# Nanobody mutations against a Paenibacillus antibiotic biosynthesis monooxygenase

Target, the Paenibacillus antibiotic biosynthesis monooxygenase (possibly one domain of it): MYIEMLTIVVQEGFAEQVAARFTAPAEVEKAEGFLDLSVMAKRPSKGEQEVIVMIRWSSEAHWKAWEVSEPHLEGHRRERERGKPPFVVSSKSAVYAVHATKGPAGAE

Starting nanobody, numbered sequentially along the chain: EVQLVESGGGQVETGGSLRLSCQASGSVKNIISLAWFRQRPGKEREFVATIFLAKGTVTYGSSVKGRFTISRDNAKSTVYLQMNSLKPEDTAVYYCYASLRTDDSWGQGTQVTVSS

Structure prediction before any mutation:
Amino acid sequence: MYIEMLTIVVQEGFAEQVAARFTAPAEVEKAEGFLDLSVMAKRPSKGEQEVIVMIRWSSEAHWKAWEVSEPHLEGHRRERERGKPPFVVSSKSAVYAVHATKGPAGAE
Amino acid sequence: EVQLVESGGGQVETGGSLRLSCQASGSVKNIISLAWFRQRPGKEREFVATIFLAKGTVTYGSSVKGRFTISRDNAKSTVYLQMNSLKPEDTAVYYCYASLRTDDSWGQGTQVTVSS
Repeated sequence: MYIEMLTIVVQEGFAEQVAARFTAPAEVEKAEGFLDLSVMAKRPSKGEQEVIVMIRWSSEAHWKAWEVSEPHLEGHRRERERGKPPFVVSSKSAVYAVHATKGPAGAE
Repeated sequence: EVQLVESGGGQVETGGSLRLSCQASGSVKNIISLAWFRQRPGKEREFVATIFLAKGTVTYGSSVKGRFTISRDNAKSTVYLQMNSLKPEDTAVYYCYASLRTDDSWGQGTQVTVSS
């Protein structure tokens, strides 16, 4: 399993917009190996709020196939033309290989 | 699609008040939030205020908090910005902004000029 994490800092109050935009029907959930997408928000601080978008992939290969896919590249082109949303302060991404997972007690 | 039309701009003296209006039309049920941004001469657009339509939650930029009030009239798909205790530094073009799930929309802007 391979995890992509987007860290997005927004003006306070805009975490709902980030959540709405990333949970709207899109192309990423149609990609082979997509497992789920979660949007998490930190408590606001100093007029800003950190939001994490976590995307789970079956494998690094599935994530890499998405990265070079036409739907992904088209999304980047539209974003470049439009520019950053006015409420986004900063963003960065990171990817992680899952080394271990622990389930609830008594589960399989 | 959503179209936004601002009105209520004009010239006012320092300490005065103005009320801006923004009427939304089109696919208004898709709007998540309505906001005001402003652009001062030579500056980038900056956040003024927003109202989130589901919960009615409001937030303000630090420079206008306590002086400006955002409100809405859902029957007319209209958002308002009441601007009190105006200062020369509030002189700007004020833009209505709608955030949707996959996109956004901007109005054409209305000029507010605060004279000394």

All structures and outcomes described here were computed, and none was measured in an experiment.

## p.Asp104Tyr

Asp104, in the binder's CDR3, formed a salt bridge with the target's Arg21. With tyrosine in its place, the design was inferior to the starting nanobody by the score and was dropped. The model could not place it reliably, probably because a bulky, neutral ring could not replace the charge pairing.

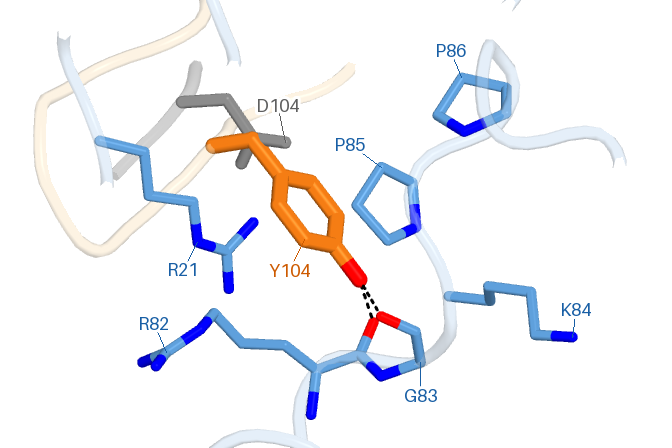
The p.Asp104Tyr site near target Arg21, Arg82 and Pro86, with the old side chain gray, the new one orange and target residues blue. In every panel, a dashed line is a polar contact in that particular model; the description keeps to bonds found in a majority of the models.

## p.Ser33Asp/p.Asp104Ser

This design changed CDR1's Ser33, which hydrogen-bonded to target Gln17, and again replaced Asp104, the partner of target Arg21. It underperformed the start in silico and was set aside. Its binding position was uncertain, and either the added charge in CDR1 or the missing one in CDR3 could have been responsible.

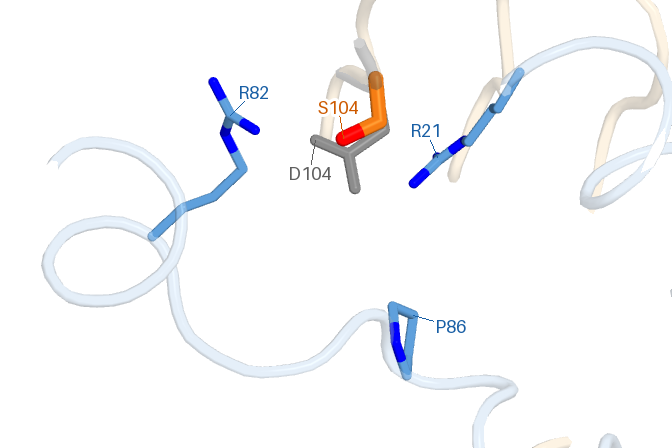
The p.Asp104Ser mutation laid onto the earlier pose, with target Arg21, Arg82 and Pro86.

## p.Phe52Leu

In CDR2, the binder's Phe52 rested against the target's Gly13 and Phe14. Changing it to leucine brought a large predicted gain and made this the best design so far. Leu52 lay against target Glu16 instead, while Arg101 in CDR3 gained hydrogen bonds to target Thr23, including its backbone. A smaller, flexible side chain may have let the whole nanobody settle more comfortably.

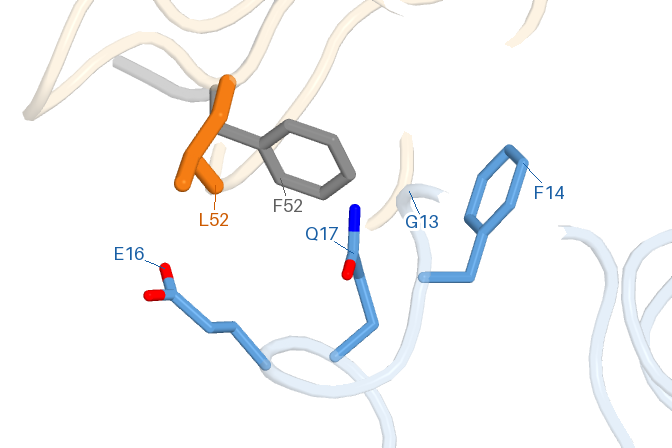
The p.Phe52Leu site beside target Gly13, Phe14, Glu16 and Gln17.

## p.Tyr97Leu

The binder's Tyr97, at the base of CDR3, leaned on target Pro86 and Phe87. The leucine version was far less likely to bind, by the model, than the best design so far, and was discarded. No dependable complex emerged. Aromatic rings stack well against proline and phenylalanine, and leucine probably lacked the reach and flat face to do so.

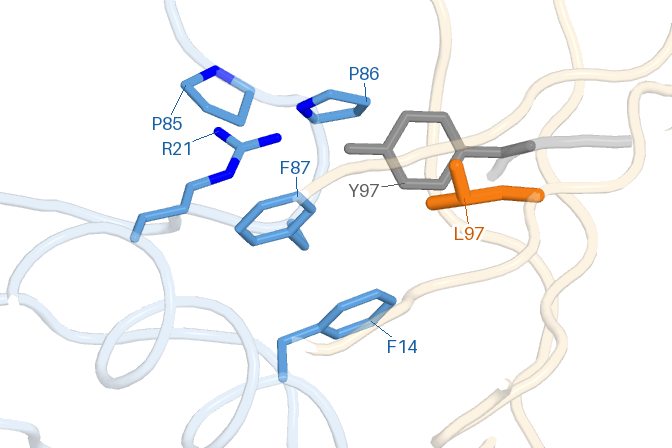
The p.Tyr97Leu site with target Phe14, Arg21, Pro85, Pro86 and Phe87.

## p.Ala35Val

Ala35, at the end of CDR1, only grazed target Phe14. Enlarging it to valine was a predicted loss, so alanine stayed. Val35 did meet Phe14, but its neighbors rearranged. Binder Ile32 traded target Gln17 for Arg21, and binder Thr50 and Leu52 picked up Gln17. Meanwhile, binder Phe47 left target Gln11, and binder Lys55 lost its salt bridge to target Glu16. The added bulk seemed to shift the interface unfavorably.

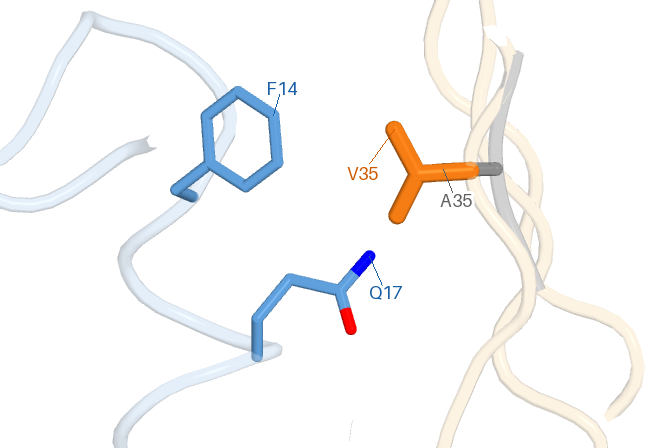
The p.Ala35Val site near target Phe14 and Gln17, with the old binder laid onto the new pose.

## p.Leu100Val

CDR3's Leu100 made only marginal contact with target Arg21. A valine here was inferior by the score and was not kept. Its own contact was equally faint, but the adjacent Arg101 lost its packing against target Ala20 and its hydrogen bonds to the backbone of Ala20 and Thr23. Branching close to the main chain may have altered the loop's shape.

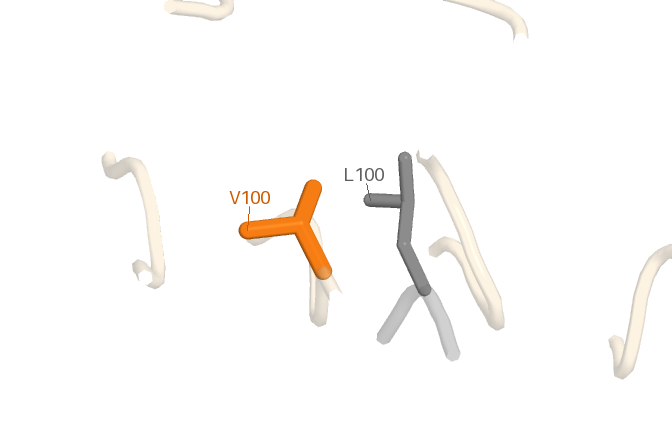
The p.Leu100Val site, with no target residue near enough to be drawn.

## p.Thr59Ile/p.Thr102Ser

Thr59 in CDR2 touched target Glu12, and the backbone of Thr102 in CDR3 hydrogen-bonded to target Arg82. Replacing both gave a design that underperformed in silico and went no further. Ile59 reached target Gly13 as well as Glu12, but Ser102 held no lasting contact, and binder Arg101 lost its bond to the backbone of target Ala20. A looser CDR3 was a plausible cause, though neither mutation was tested alone.

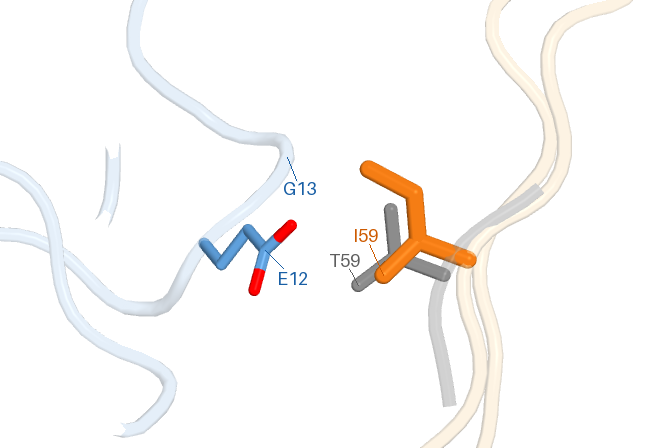
The p.Thr59Ile site beside target Glu12 and Gly13.

## p.Tyr97Leu/p.Asp103Thr

Leucine again replaced the Tyr97 that met target Pro86 and Phe87, now with threonine for CDR3's Asp103, which just brushed target Arg21. The predicted loss was large, and both were rejected. The model again found no convincing arrangement. Since p.Tyr97Leu had done this on its own, the result said little about Thr103.

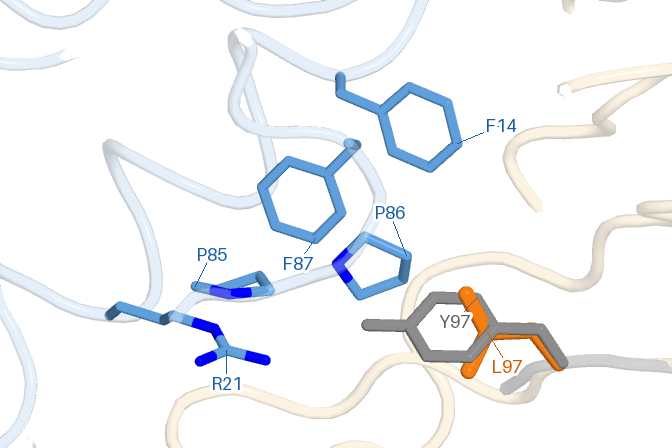
The p.Tyr97Leu mutation laid onto the earlier pose, with target Phe14, Arg21, Pro86 and Phe87.

## p.Tyr97Phe

This mutation removed only the hydroxyl from the binder's ring against target Pro86 and Phe87. The design was less likely to bind, by the model, and tyrosine remained. Phe97 kept both contacts, and the backbone of binder Leu100 gained a hydrogen bond to target Arg21. However, binder Arg101 lost its packing against target Ala20 and its bonds to Thr23. The ring apparently preserved the pose, while the hydroxyl may have helped position CDR3.

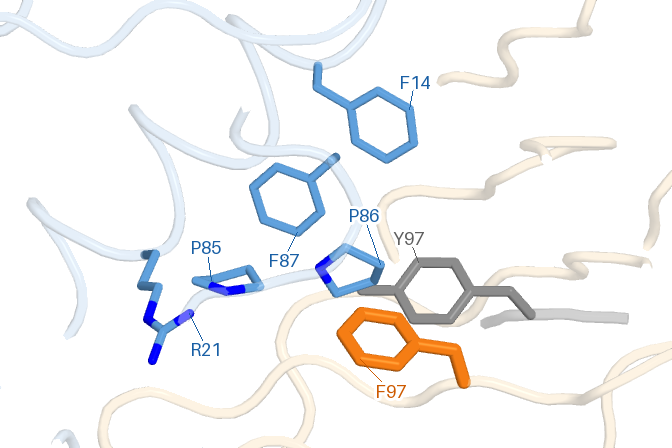
The p.Tyr97Phe site with target Phe14, Arg21, Pro86 and Phe87.

## p.Ser33Asn

CDR1's Ser33, hydrogen-bonded to target Gln17, was changed to asparagine. This outperformed the p.Phe52Leu design in silico and became the best design so far. Asn33 bonded to the backbone of target Gly13 and nestled against Phe14. Target Gln17 found other partners in the binder's Ser99 and the backbone of Leu100. The longer, neutral amide probably suited the exposed main chain around the glycine.

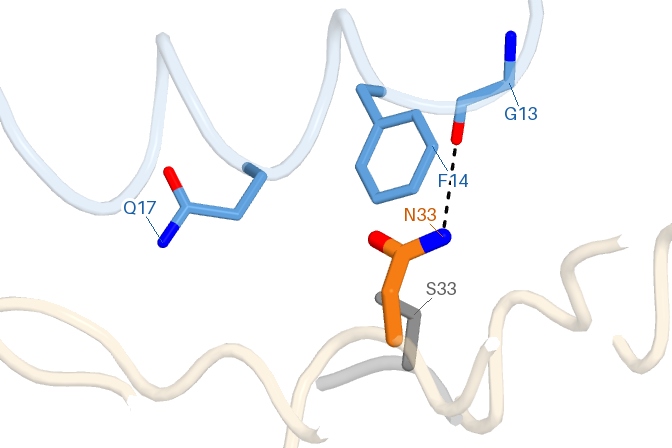
The p.Ser33Asn site beside target Gly13, Phe14 and Gln17.

## p.Arg101Val/p.Thr102Tyr

In CDR3, Arg101 lay along target Ala20 and Ala24 and hydrogen-bonded to Thr23 and the backbone of Ala20, while Thr102 bonded through its backbone to target Arg82. The double mutant was superior by the score and took over as the best design so far.

Val101 retained only the Ala20 contact. Tyr102 kept the Arg82 bond, covered target Arg21 and Ala24, and hydrogen-bonded to the backbone of Pro25. Nonpolar packing may have suited this alanine-rich patch, as may removing a positive charge near target arginines. Neither mutation could be credited separately.

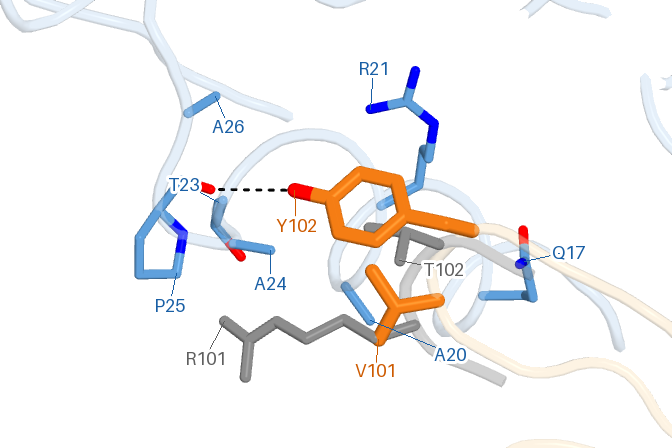
The p.Arg101Val/p.Thr102Tyr sites with target Ala20, Arg21, Thr23, Ala24 and Pro25.

## p.Thr50Ile

The binder's Thr50, in CDR2, sat against target Gly13 and Phe14. Isoleucine was far inferior by the score and was abandoned. The model no longer settled on a binding position, which suggested that this close approach to the target loop poorly tolerated a larger, wholly nonpolar side chain.

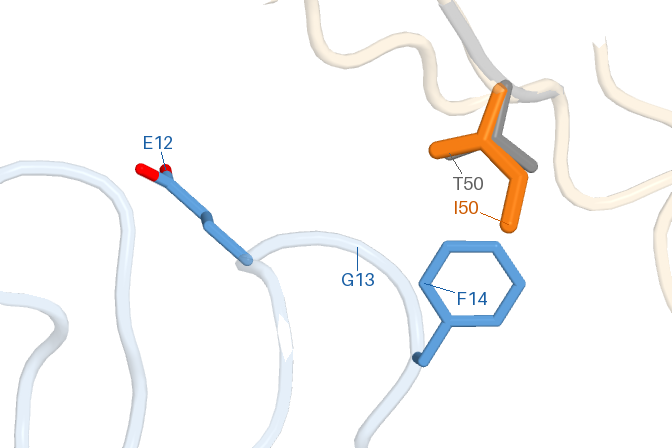
The p.Thr50Ile mutation laid onto the earlier pose, with target Glu12, Gly13 and Phe14.

## p.Asp104Leu

By this stage, CDR3's Asp104 merely skimmed target Pro86. Substituting leucine produced a predicted loss, and aspartate was retained. Leu104 only brushed target Pro85. The contacts did not explain the loss, although a negative charge may still have been useful near the target's arginines.

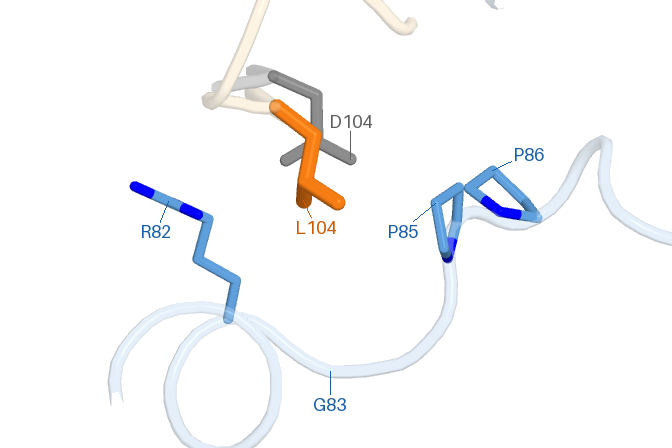
The p.Asp104Leu site near target Arg82, Gly83, Pro85 and Pro86.

## p.Thr59Asn

Thr59 in CDR2 now touched both Glu12 and Gly13 of the target. The asparagine design was about level with the best design so far by the score and did not replace it. Asn59 met the same residues, so either small polar side chain seemed adequate here.

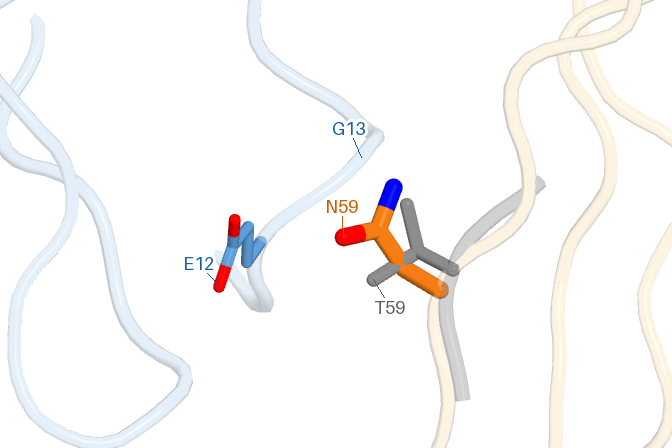
The p.Thr59Asn site beside target Glu12 and Gly13.

## p.Thr50Gln/p.Thr59Tyr

Both CDR2 threonines were enlarged: Thr50, against target Gly13 and Phe14, and Thr59, against target Glu12 and Gly13. The pair underperformed in silico and was not carried forward. Both positions kept their partners, and Gln50 even added a hydrogen bond to the Gly13 backbone. Crowding was possible, but the contacts revealed no clear fault in either mutation.

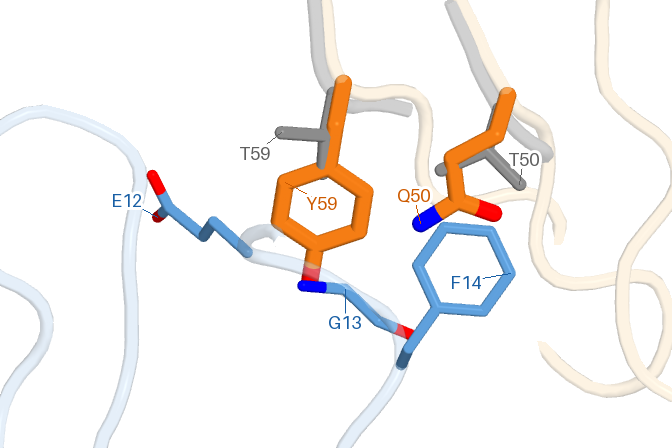
The p.Thr50Gln/p.Thr59Tyr sites with target Glu12, Gly13 and Phe14.

## p.Ile32Val/p.Tyr102Leu

CDR1's Ile32 contacted target Gln17 and Ala20, while CDR3's Tyr102 engaged target Arg21, Ala24, Pro25 and Arg82. With both shortened, the design was about as likely to bind, by the model, and the best design so far stood. Val32 touched only Gln17, and Leu102 kept only its backbone bond to Arg82. The tyrosine's side-chain contacts therefore looked dispensable, at least alongside Val32.

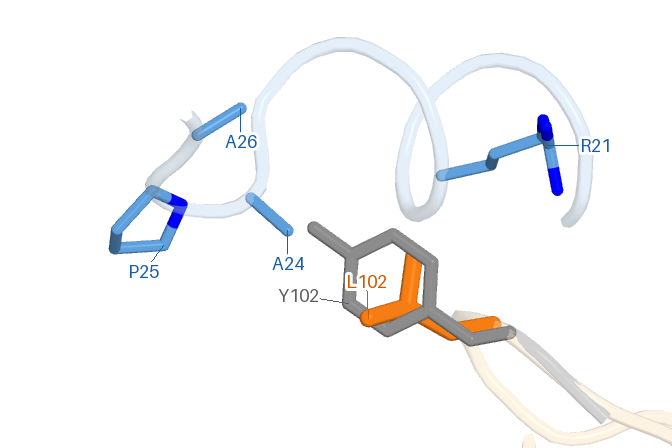
The p.Tyr102Leu site near target Arg21, Ala24, Pro25 and Ala26.

## p.Leu52His

Leu52 in CDR2 rested against target Glu16. Histidine there was less likely to bind, by the model, so leucine stayed. His52 still met Glu16, binder Lys55 formed a salt bridge with that glutamate, and binder Ser99 hydrogen-bonded to target Gln17. These additions did not account for the outcome. Together with the original phenylalanine, it suggested that rings fitted here less well than leucine.

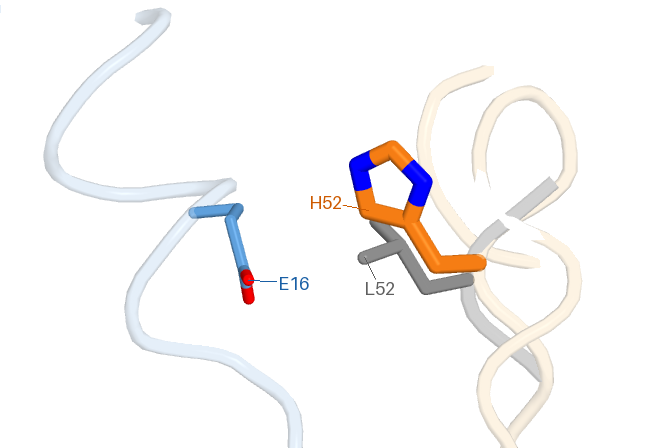
The p.Leu52His site beside target Glu16.

## p.Tyr102Phe

The binder's Tyr102 covered target Arg21 and Ala24 and bonded to Arg82 and the Pro25 backbone. Removing its hydroxyl made essentially no difference in silico, and tyrosine was kept. Phe102 lost only the Pro25 bond, which apparently contributed little, perhaps because water could satisfy the same groups.

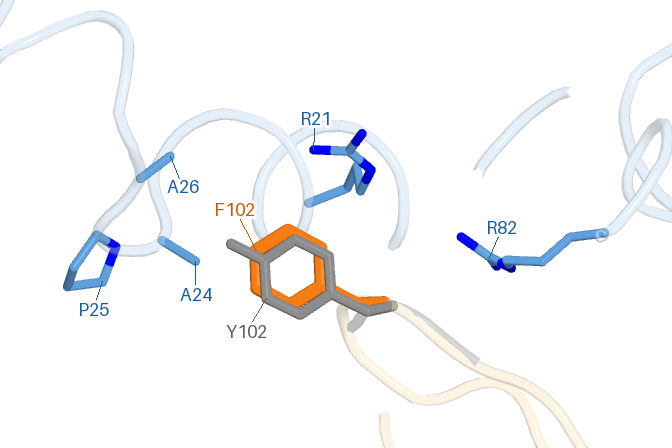
The p.Tyr102Phe site with target Arg21, Ala24, Pro25 and Arg82.

## p.Tyr97Ile/p.Asp104Glu

This design changed CDR3's Tyr97, against target Pro86 and Phe87, and Asp104, which scarcely reached Pro86. It was a predicted loss and was not adopted. Ile97 made no persistent contact, while Glu104 spread across target Pro85, Pro86 and Phe87, and binder Phe37 also reached Phe87. They may have partly filled in for the missing ring, but the two mutations' effects could not be separated.

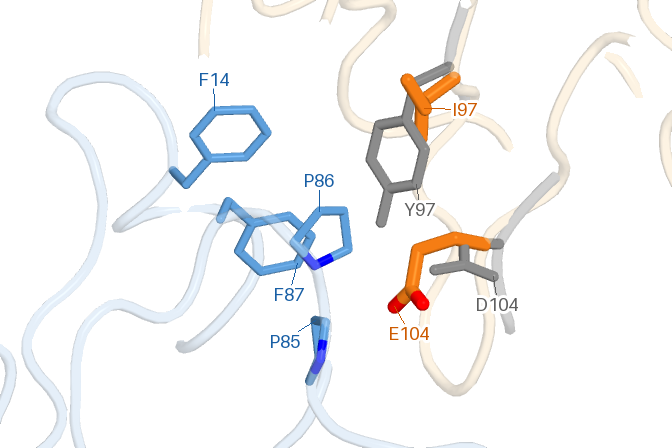
The p.Tyr97Ile/p.Asp104Glu sites with target Phe14, Pro85, Pro86 and Phe87.

## The resulting nanobody

The best design overall carried p.Ser33Asn/p.Phe52Leu/p.Arg101Val/p.Thr102Tyr. It was far superior to the start by the score, and its interface was predicted with confidence.

Final sequence: EVQLVESGGGQVETGGSLRLSCQASGSVKNIINLAWFRQRPGKEREFVATILLAKGTVTYGSSVKGRFTISRDNAKSTVYLQMNSLKPEDTAVYYCYASLVYDDSWGQGTQVTVSS

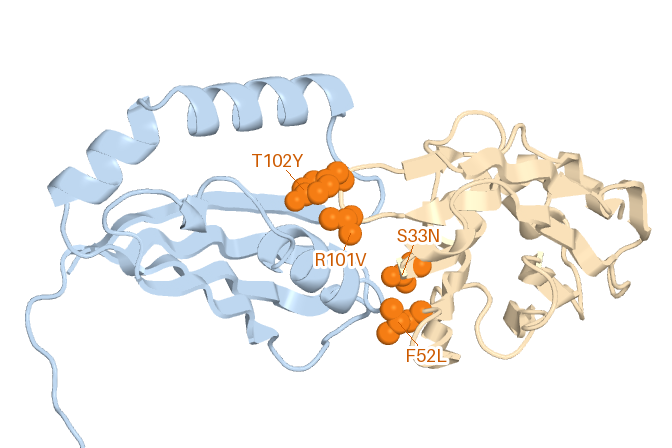
The whole final complex, with the target pale blue, the binder pale orange and the side chains that differ from the start as orange spheres.

## What the predictions favored against this target

At target Pro86 and Phe87, the predictions favored an aromatic side chain at binder position 97, preferably tyrosine. Framework Phe37 and Trp106 also touched Pro86, though neither was varied.

Along target Glu12 to Glu16, they favored modest side chains: Asn33 for the Gly13 backbone, Ala35 and Thr50 near Phe14, Leu52 against Glu16, and threonine or asparagine at binder position 59.

Across target Gln17 to Pro25, they favored keeping the binder's Leu100 and pairing Val101 with tyrosine or phenylalanine at 102. Leu102 also served alongside Val32. All three of these residues at 102 kept the backbone bond to target Arg82. No design that replaced the binder's Asp104 matched its parent.

The binder changes to avoid, by these predictions, were aliphatic residues at 97, rings at 52, and extra bulk at 35 or 50. Additional contacts alone were a poor guide, since several designs gained hydrogen bonds or a salt bridge and still underperformed in silico.